SecB is a bacterial chaperone that holds proteins unfolded for export, and the target here is the version from Nisaea. The binder is a 66-residue minibinder.

Target sequence: MTDTETGNATDEAGNAINTFSMTVKAQYIKDLSFENPKAPWSLRADIRPEIEIGVDVRAERMADNVYEVILQLNVNGIHEGEKVFIVELAYAGVFQFENVRADQVEYVLMVECARLLFPFARQIIGQVTADGGYPPLHIQPIDFLGVFQKNELQRGENGGVDVAAIEPEGNA

Starting binder: QIILEIIFFIYRLFYYYFFDLDISYLHMKFDFAYDEKTNILNVLVRAGKGYDPDYFDKEKEFEFIL

Here is the predicted structure of the unmutated complex.
């Protein structure tokens, strides 16, 4: 079993150089709340709420190479300094990896998995706000790499994460 | 690093190919193989629906020259 599932070697003579496998095993809403405290007056046709997004990404190890990644989004619709709607969404996915460098696992979880989850989370928020009576809203792109780089400065959190390289530093 | 970015870019391009509207039960496996000598990236994508995340009933393979 832990032997390989060798999807890597037999089909390509040179394919053993750099292989990587990722399974998205599940995606789901872990938690969702929606508040519409200023309805119905906030639903007037000329009100286009500005969007403020708070973002957090966290991961929980479930087993060897299996992680739950949770994209937490707090989205506020703001009009004239007041919140006219509030969405809190924890959208999650379960990811399993093979052949990933241990020092790249946090990057993959915090940046790439988060990027994967975001369009689905954005669609959920869009549907909920539409059901709340608001016109299509513009959700700003999220810099998941920036979030990860901040966490990288906090490296050393129990991190024995060192896999020799899918992608070594190229400049030396 | 660049290879990882390309792999996840390809993943995002193909999520519409395999999804119906109910993504809660959709699971996908991506197997990537990159040959640095030829710059060929091979991607095998498998997908399935249901609670068994190890069952796949759809499959597609791609080859890219980077």
């Amino acid at each position: 079993m832990t032997d390989t599932e060798t999807g890597n070697a037999t089909d390509e003579a040179g394919n053993a150089i750099n292989t990587f496998s990722m399974t998205v095993k599940a995606q789901y809403i872990k938690d969702l709340s929606f508040e519409n405290p200023k309805a119905p007056w906030s639903l007037r046709a000329d009100i286009r709420p500005e969007i403020e997004i708070g973002v957090d990404v966290r991961a929980e190890r479930m087993a060897d190479n299996v992680y739950e990644v949770i994209l937490q989004l707090n989205v506020n619709g703001i009009h004239e300094g007041e919140k006219v709607f509030i969405v809190e969404l924890a959208y999650a996915g379960v990811f399993q990896f093979e052949n990933v460098r241990a020092d790249q696992v946090e990057y993959v979880l915090m940046v790439e998995c988060a990027r994967l989850l975001f369009p689905f989370a954005r669609q959920i928020i869009g549907q909920v706000t539409a059901d709340g009576g608001y016109p299509p809203l513009h959700i700003q792109p999220i810099d998941f790499l920036g979030v990860f780089q901040k966490n990288e400065l906090q490296r050393g959190e129990n991190g024995g994460v060192d896999v020799a390289a899918i992608e070594p530093e190229g400049n030396a | 690093q660049i290879i990882l970015e390309i792999i996840f870019f390809i993943y995002r391009l193909f999520y519409y190919y395999f999804f119906d509207l109910d993504i809660s039960y959709l699971h996908m496996k991506f197997d990537f193989a990159y040959d640095e000598k030829t710059n060929i990236l091979n991607v095998l994508v498998r997908a399935g629906k249901g609670y068994d995340p190890d069952y796949f009933d759809k499959e597609k393979e791609f080859e890219f020259i980077l």

The site spans SecB residues N15 to Q27, mostly strand, along with F97 and a helical surface between Q104 and F120. All structures and binding changes here are computed predictions, not measurements.

Substitutions are always in the binder, and target residues are marked as SecB's. Each variant is compared with the parent sequence, the best design so far. The first parent has no reliably modelled placement on SecB.

## Variant 1

D31G+F32Y would impair recognition of SecB. True? True, as predicted. The binder's first strand gains a flexible glycine and a hydroxyl group, but neither design docks reliably, so contacts cannot explain the decline. The parent stays.

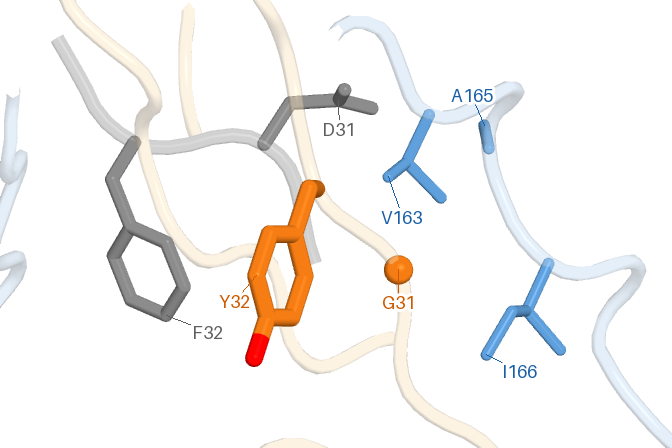
D31G+F32Y near SecB's V163, A165 and I166, with the old binder overlaid on the new pose; old side chains are gray, new ones orange and target residues blue. Dashes in these pictures mark polar contacts in a single prediction; the discussion ignores those that don't recur across predictions.

## Variant 2

If L4I+K29I were made, would binding suffer? No, it is predicted to hold about steady. Contacts do emerge: I4 in the binder's helix lies against SecB's Q104, Y107 and V108, and I29 in the strand meets SecB's S21. They bring no clear advantage, and neither substitution is kept.

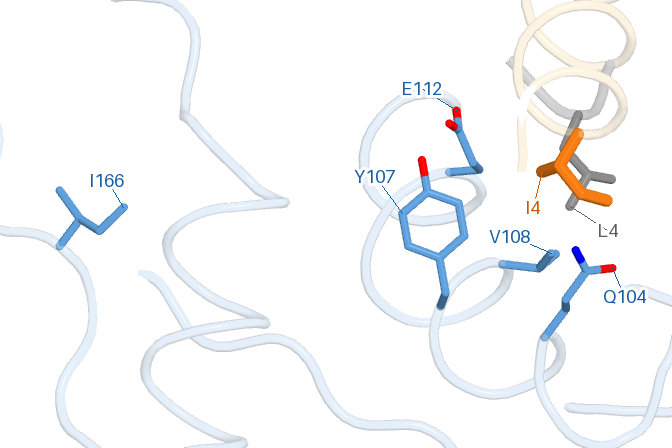
L4I with SecB's Q104, Y107 and V108.

## Variant 3

What's the verdict on L26E+A33G? Neutral, with predicted binding essentially unchanged. The strand gains a charge and loses a methyl group, but the binder's placement remains uncertain. The parent stays.

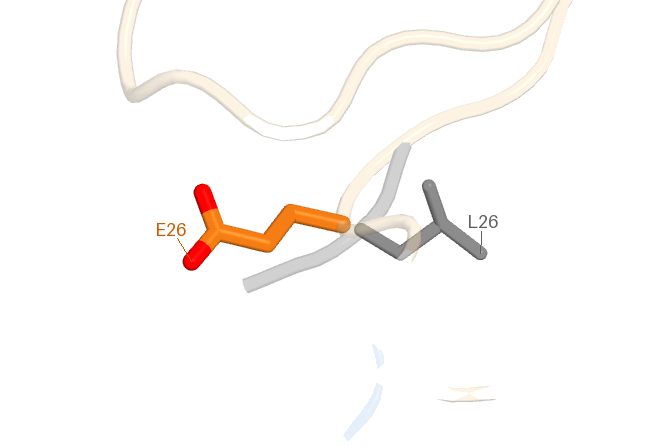
L26E, with no SecB residue close enough to draw.

## Variant 4

Is D31Y+P53L deleterious to binding? Yes, by prediction. An aromatic ring replaces a strand acid, and leucine replaces a rigid loop proline. With no dependable pose the cause is unclear, and both are dropped.

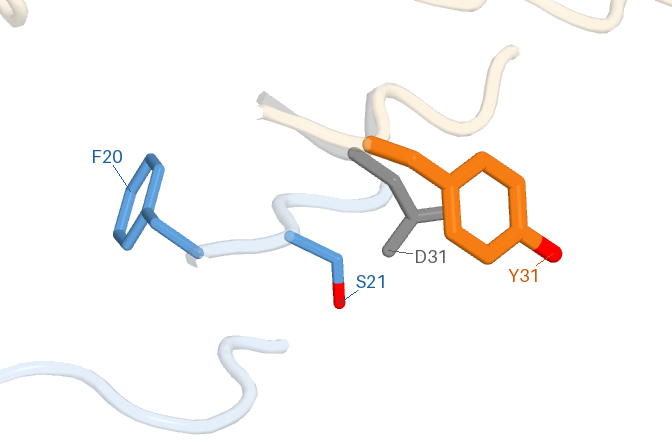
D31Y with SecB's F20 and S21.

## Variant 5

Does Q1M+E5V strengthen, weaken or preserve binding? Weakens it, by the computed estimate. The binder's N-terminus and early helix become more hydrophobic without producing a trustworthy interface. Neither change is kept.

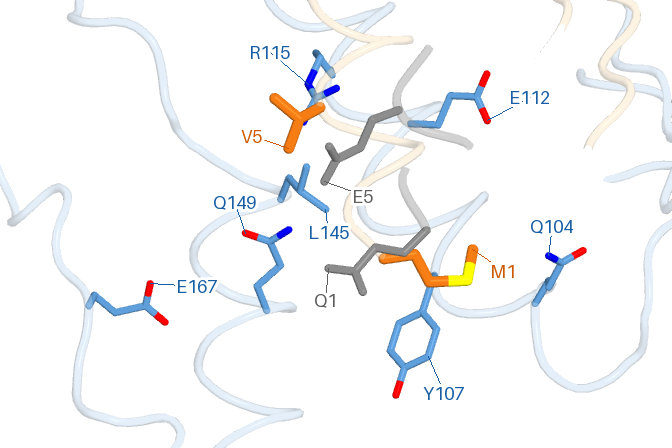
Q1M+E5V with SecB's Q104, Y107, E112 and R115.

## Variant 6

F30Q+Y34W would impair recognition. True? True, recognition is predicted to decline. One strand aromatic turns polar and another grows, but there are still no reliable contacts to interpret. The parent stays.

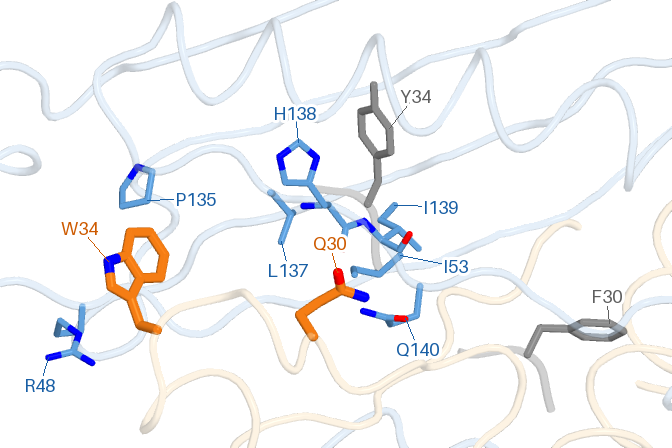
F30Q+Y34W near SecB's L137, H138 and I139, with the old binder overlaid on the new pose.

## Variant 7

If F19N+M28A were made, would binding suffer? No, predicted binding actually improves. The binder now adopts a defined pose: N19 in the helix grazes SecB's P119, and A28 in the strand forms a backbone hydrogen bond with SecB's V24.

Binder F30, F32 and Y34 continue this pairing with SecB's M22, F20 and N18, joining the two strands edge to edge. Removing two bulky hydrophobic groups may allow this fit, though their contributions cannot be separated. This becomes the parent sequence.

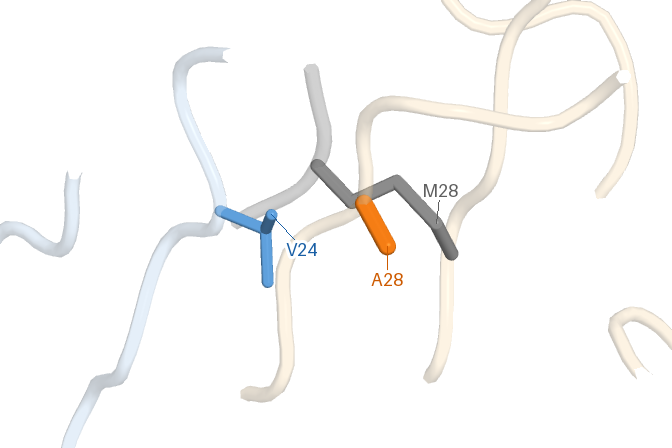
M28A with SecB's V24.

## Variant 8

What's the verdict on A28W+D31Q? Neutral, as modelled. W28 keeps the backbone bond to SecB's V24 and adds packing against it, so this position has room for bulk. However, Q31 loses aspartate's hydrogen bond to SecB's S21, and binder D35 leaves SecB's I17. Gains and losses may cancel, and the parent stays.

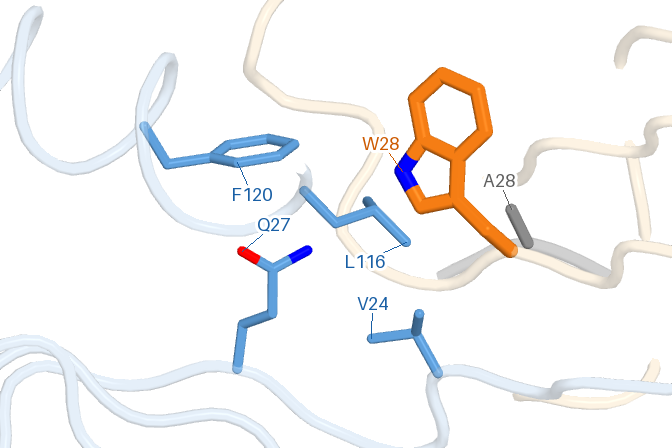
A28W with SecB's V24, Q27, L116 and F120.

## Variant 9

Is F8L+E36L deleterious? Yes, severely so in the prediction. In the parent, helix residue F8 rests on SecB's E112 and R115, while loop residue E36 hydrogen-bonds to SecB's A16 through the backbone and also to its N18. Leucine offers neither a flat ring nor a polar side chain, and the pose becomes unreliable. Either loss could be responsible, and both changes are discarded.

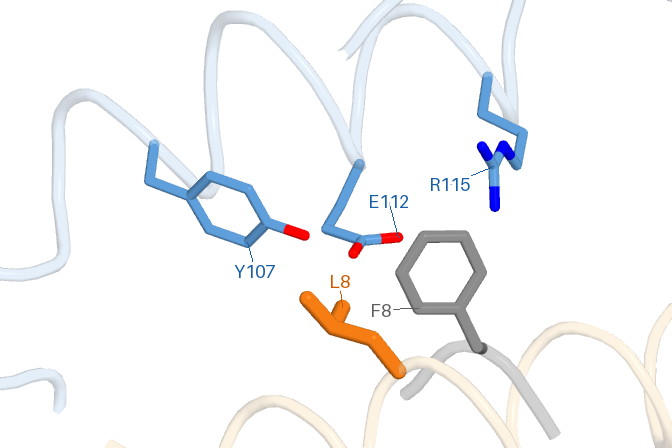
F8L overlaid on the earlier pose, with SecB's Y107, E112 and R115.

## Variant 10

Does A28S+F30Y strengthen, weaken or preserve binding? Weakens it, by the computed estimate. Both positions pair with SecB's strand in the parent, where F30 also packs against SecB's M22 and L116. With two added hydroxyls, docking is uncertain, perhaps because polar groups suit this greasy patch poorly. The parent stays.

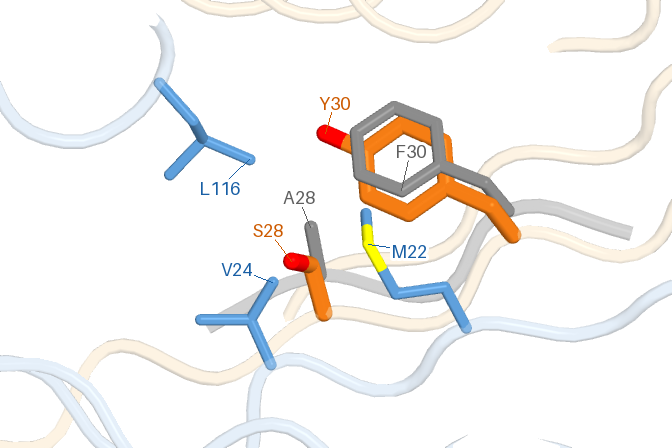
A28S+F30Y with SecB's M22, V24 and L116.

## Variant 11

F8L+F32L would impair recognition. True? True, according to the prediction. The parent's F32 both pairs with SecB's F20 and packs against it. Replacing this ring and the one at position 8 leaves no dependable pose. Both variants containing F8L fare worse, suggesting that F8 matters, although neither isolates it. The parent stays.

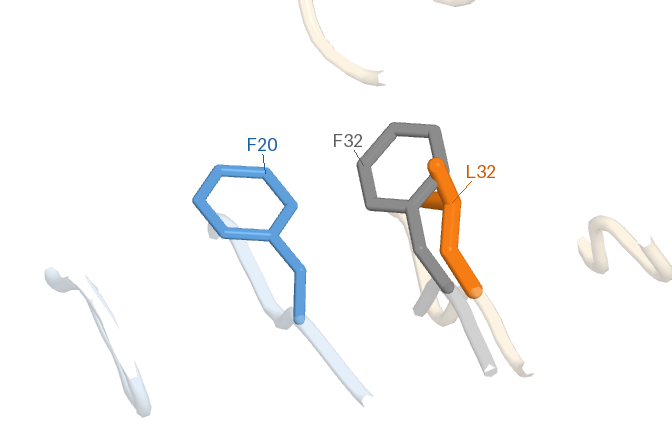
F32L with SecB's F20.

## Variant 12

If I7Y+Y11A were made, would binding suffer? No, predicted binding improves greatly. In the binder's helix, Y7 retains isoleucine's contact with SecB's F20 but not with its E112. A11 only brushes SecB's M22, whereas tyrosine lay against M22, R115 and L116.

The pose shifts: binder L4 reaches SecB's F20, F8 reaches SecB's F97, and R12 reaches SecB's L116, while binder L26 stops packing on SecB's Q27. Moving bulk from position 11 to position 7 plausibly lets the helix settle more snugly. The pair enters the parent sequence.

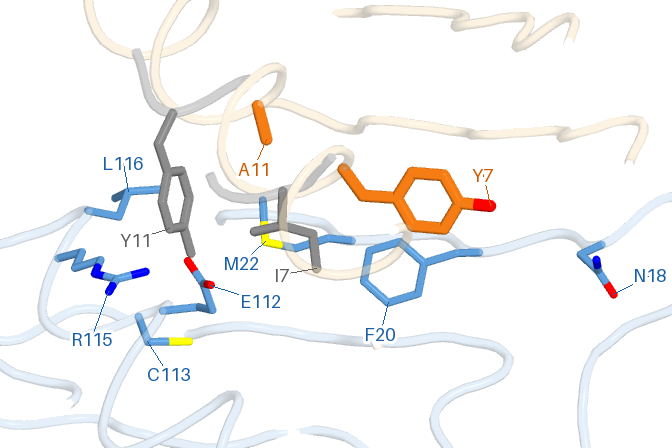
I7Y+Y11A with SecB's F20, M22, E112, R115 and L116.

## Variant 13

What's the verdict on F30W+D31L? Strongly unfavourable, with much weaker predicted binding. W30 still pairs with and packs on SecB's M22, but both positions lose their hydrogen bonds to SecB's S21. Binder L21 gains contact with SecB's P119, while binder F8 and Y15 lose SecB's F97 and V24, respectively. The larger ring may push the helix out of place. Neither change is kept.

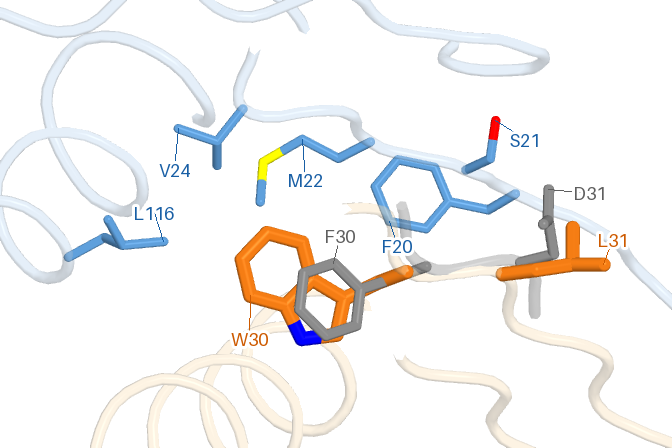
F30W+D31L with SecB's F20, S21, M22 and V24.

## Variant 14

Is L4A+K29R deleterious? Yes, as modelled. L4 packs against SecB's F20, Q104 and Y107, whereas the short A4 just reaches Q104. R29 rests on SecB's T23 as lysine does, so lost helix packing is the likelier cause. The parent stays.

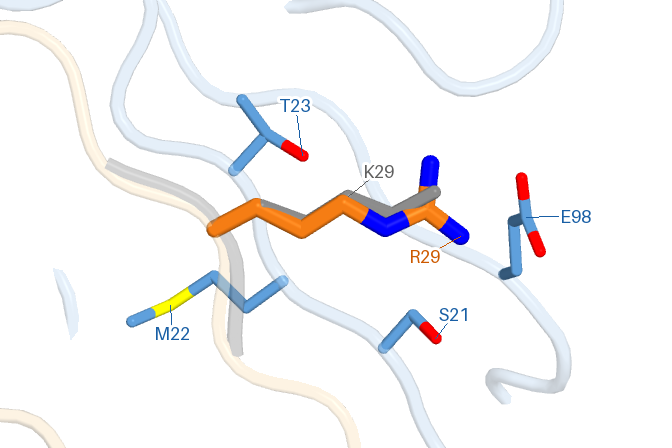
K29R with SecB's S21, M22 and T23.

## Variant 15

Does Y34N+K37S strengthen, weaken or preserve binding? Weakens it sharply, by the computed estimate. The parent's Y34 pairs with SecB's N18, and loop residue K37 lies against SecB's N15. The variant no longer docks reliably. Asparagine favours strands less than tyrosine does, so this end of the pairing may fray. Both are dropped.

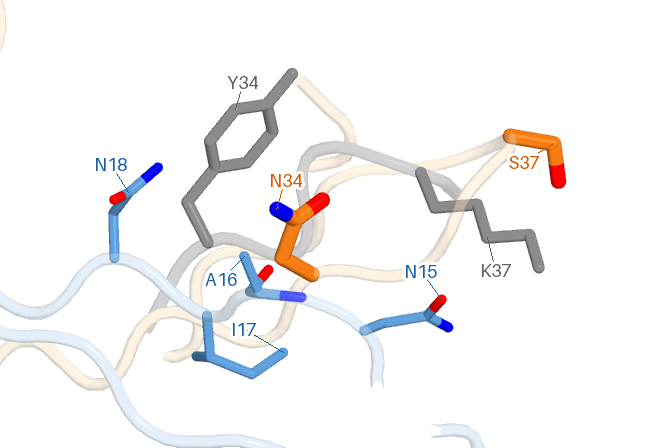
Y34N+K37S overlaid on the earlier pose, with SecB's N15 to N18.

## Variant 16

F30Y+E36D would impair recognition. True? True, in the prediction. Y30 preserves phenylalanine's contacts with SecB's S21 and M22, and D36 gains a backbone bond and packing with SecB's A16. These contacts do not explain the decline, although F30Y also appears in an earlier unfavourable variant. The parent stays.

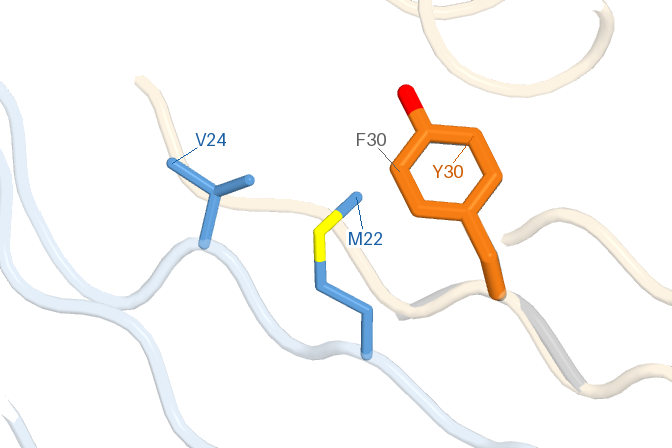
F30Y with SecB's M22 and V24.

## Variant 17

If I23P+A33E were made, would binding suffer? No, it is expected to improve. On the strand, A33 only skims SecB's I17, N18 and T19, while the longer E33 packs against I17 and T19. Loop position 23 has no lasting contact before or after, though proline could stiffen the loop. Either may help, and both are carried forward.

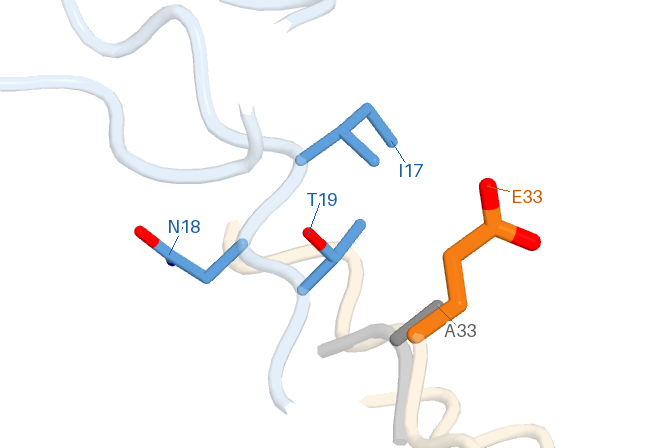
A33E with SecB's I17, N18 and T19.

## Variant 18

What's the verdict on I3L+L26N? Favourable: predicted binding improves. Unlike isoleucine, L3 in the helix packs on SecB's N18, and binder Y7 gains a hydrogen bond to that residue. N26 stays peripheral on the strand, lightly touching SecB's A26 and Q27.

Binder E36 loses its bond to SecB's N18, and binder F30 its packing on SecB's M22. The new helix contacts may outweigh these losses, or a polar residue may better suit position 26. This becomes the parent sequence.

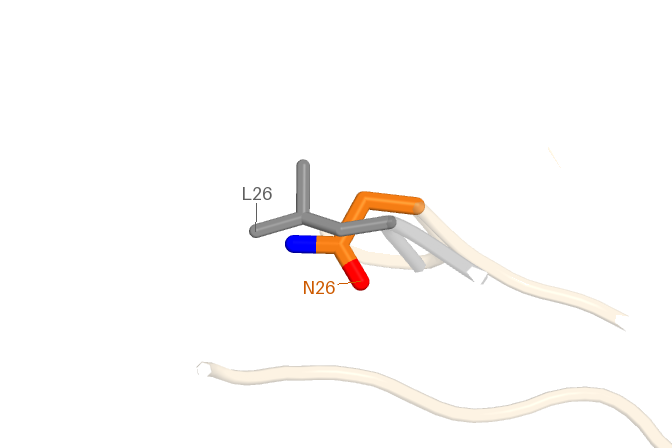
L26N, with no SecB residue near enough to show.

## Variant 19

Is Y15M+R46K deleterious? Yes, by prediction. M15 in the helix keeps contact with SecB's V24, L116 and F120, but loses tyrosine's packing and hydrogen bond with SecB's Q27. Binder F30 regains packing on SecB's M22, while binder L4, F8 and Y16 each lose an interaction. Position 46, in the second strand, has no steady contact either way, which points to the lost tyrosine. The parent stays.

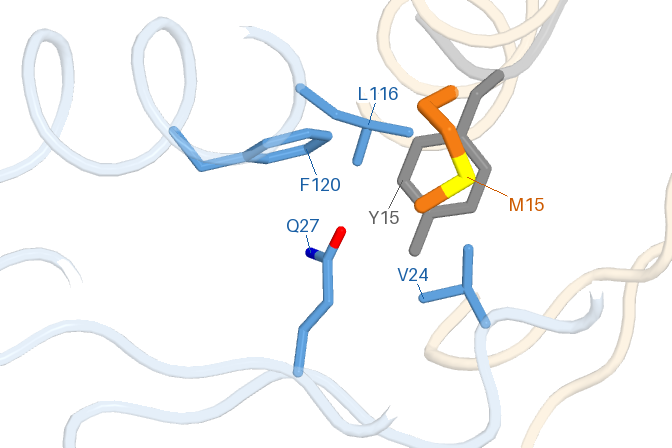
Y15M with SecB's V24, Q27, L116 and F120.

## What SecB wants from a binder

The best design is variant 18, carrying I3L+I7Y+Y11A+F19N+I23P+L26N+M28A+A33E. It is predicted to bind far better than the start, with a confidently modelled interface.

Final binder: QILLEIYFFIARLFYYYFNDLDPSYNHAKFDFEYDEKTNILNVLVRAGKGYDPDYFDKEKEFEFIL

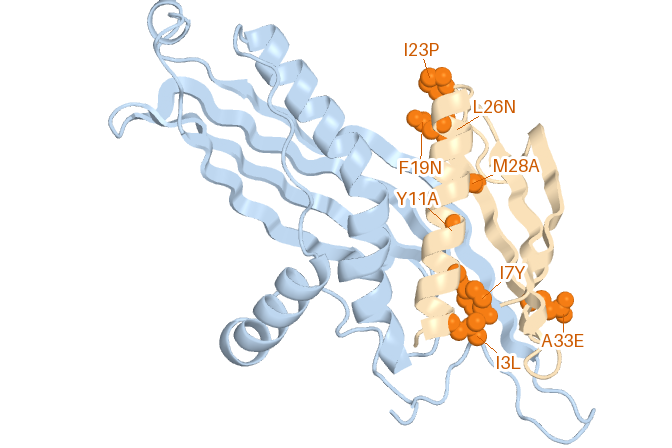
The final complex, with SecB pale blue, the binder pale orange and side chains that differ from the start as orange spheres.

The predictions favour a strand and a helix working together. Binder positions 28, 30, 32, 34 and 36 pair through their backbones with SecB's V24, M22, F20, N18 and A16. The favoured side chains are phenylalanine at 30 and 32, tyrosine at 34, a hydrogen-bonding aspartate at 31 for SecB's S21, and glutamate at 33 to reach SecB's I17 and T19.

On the helix, they favour hydrophobic L4 and F8 against SecB's F20 and V108, and Y7 paired with a small residue at 11. Binder R12 forms a salt bridge with SecB's E112, despite the like charge of SecB's R115 nearby. Binder Y15 and Y16 cover SecB's L116 and F120, while Y7 and Y15 hydrogen-bond to SecB's N18 and Q27, respectively.

The predictions argue against trimming positions 4, 8 or 15, replacing F30, or shortening the side chains at 34 and 37. Because every variant changes two residues, each single-position preference remains an inference.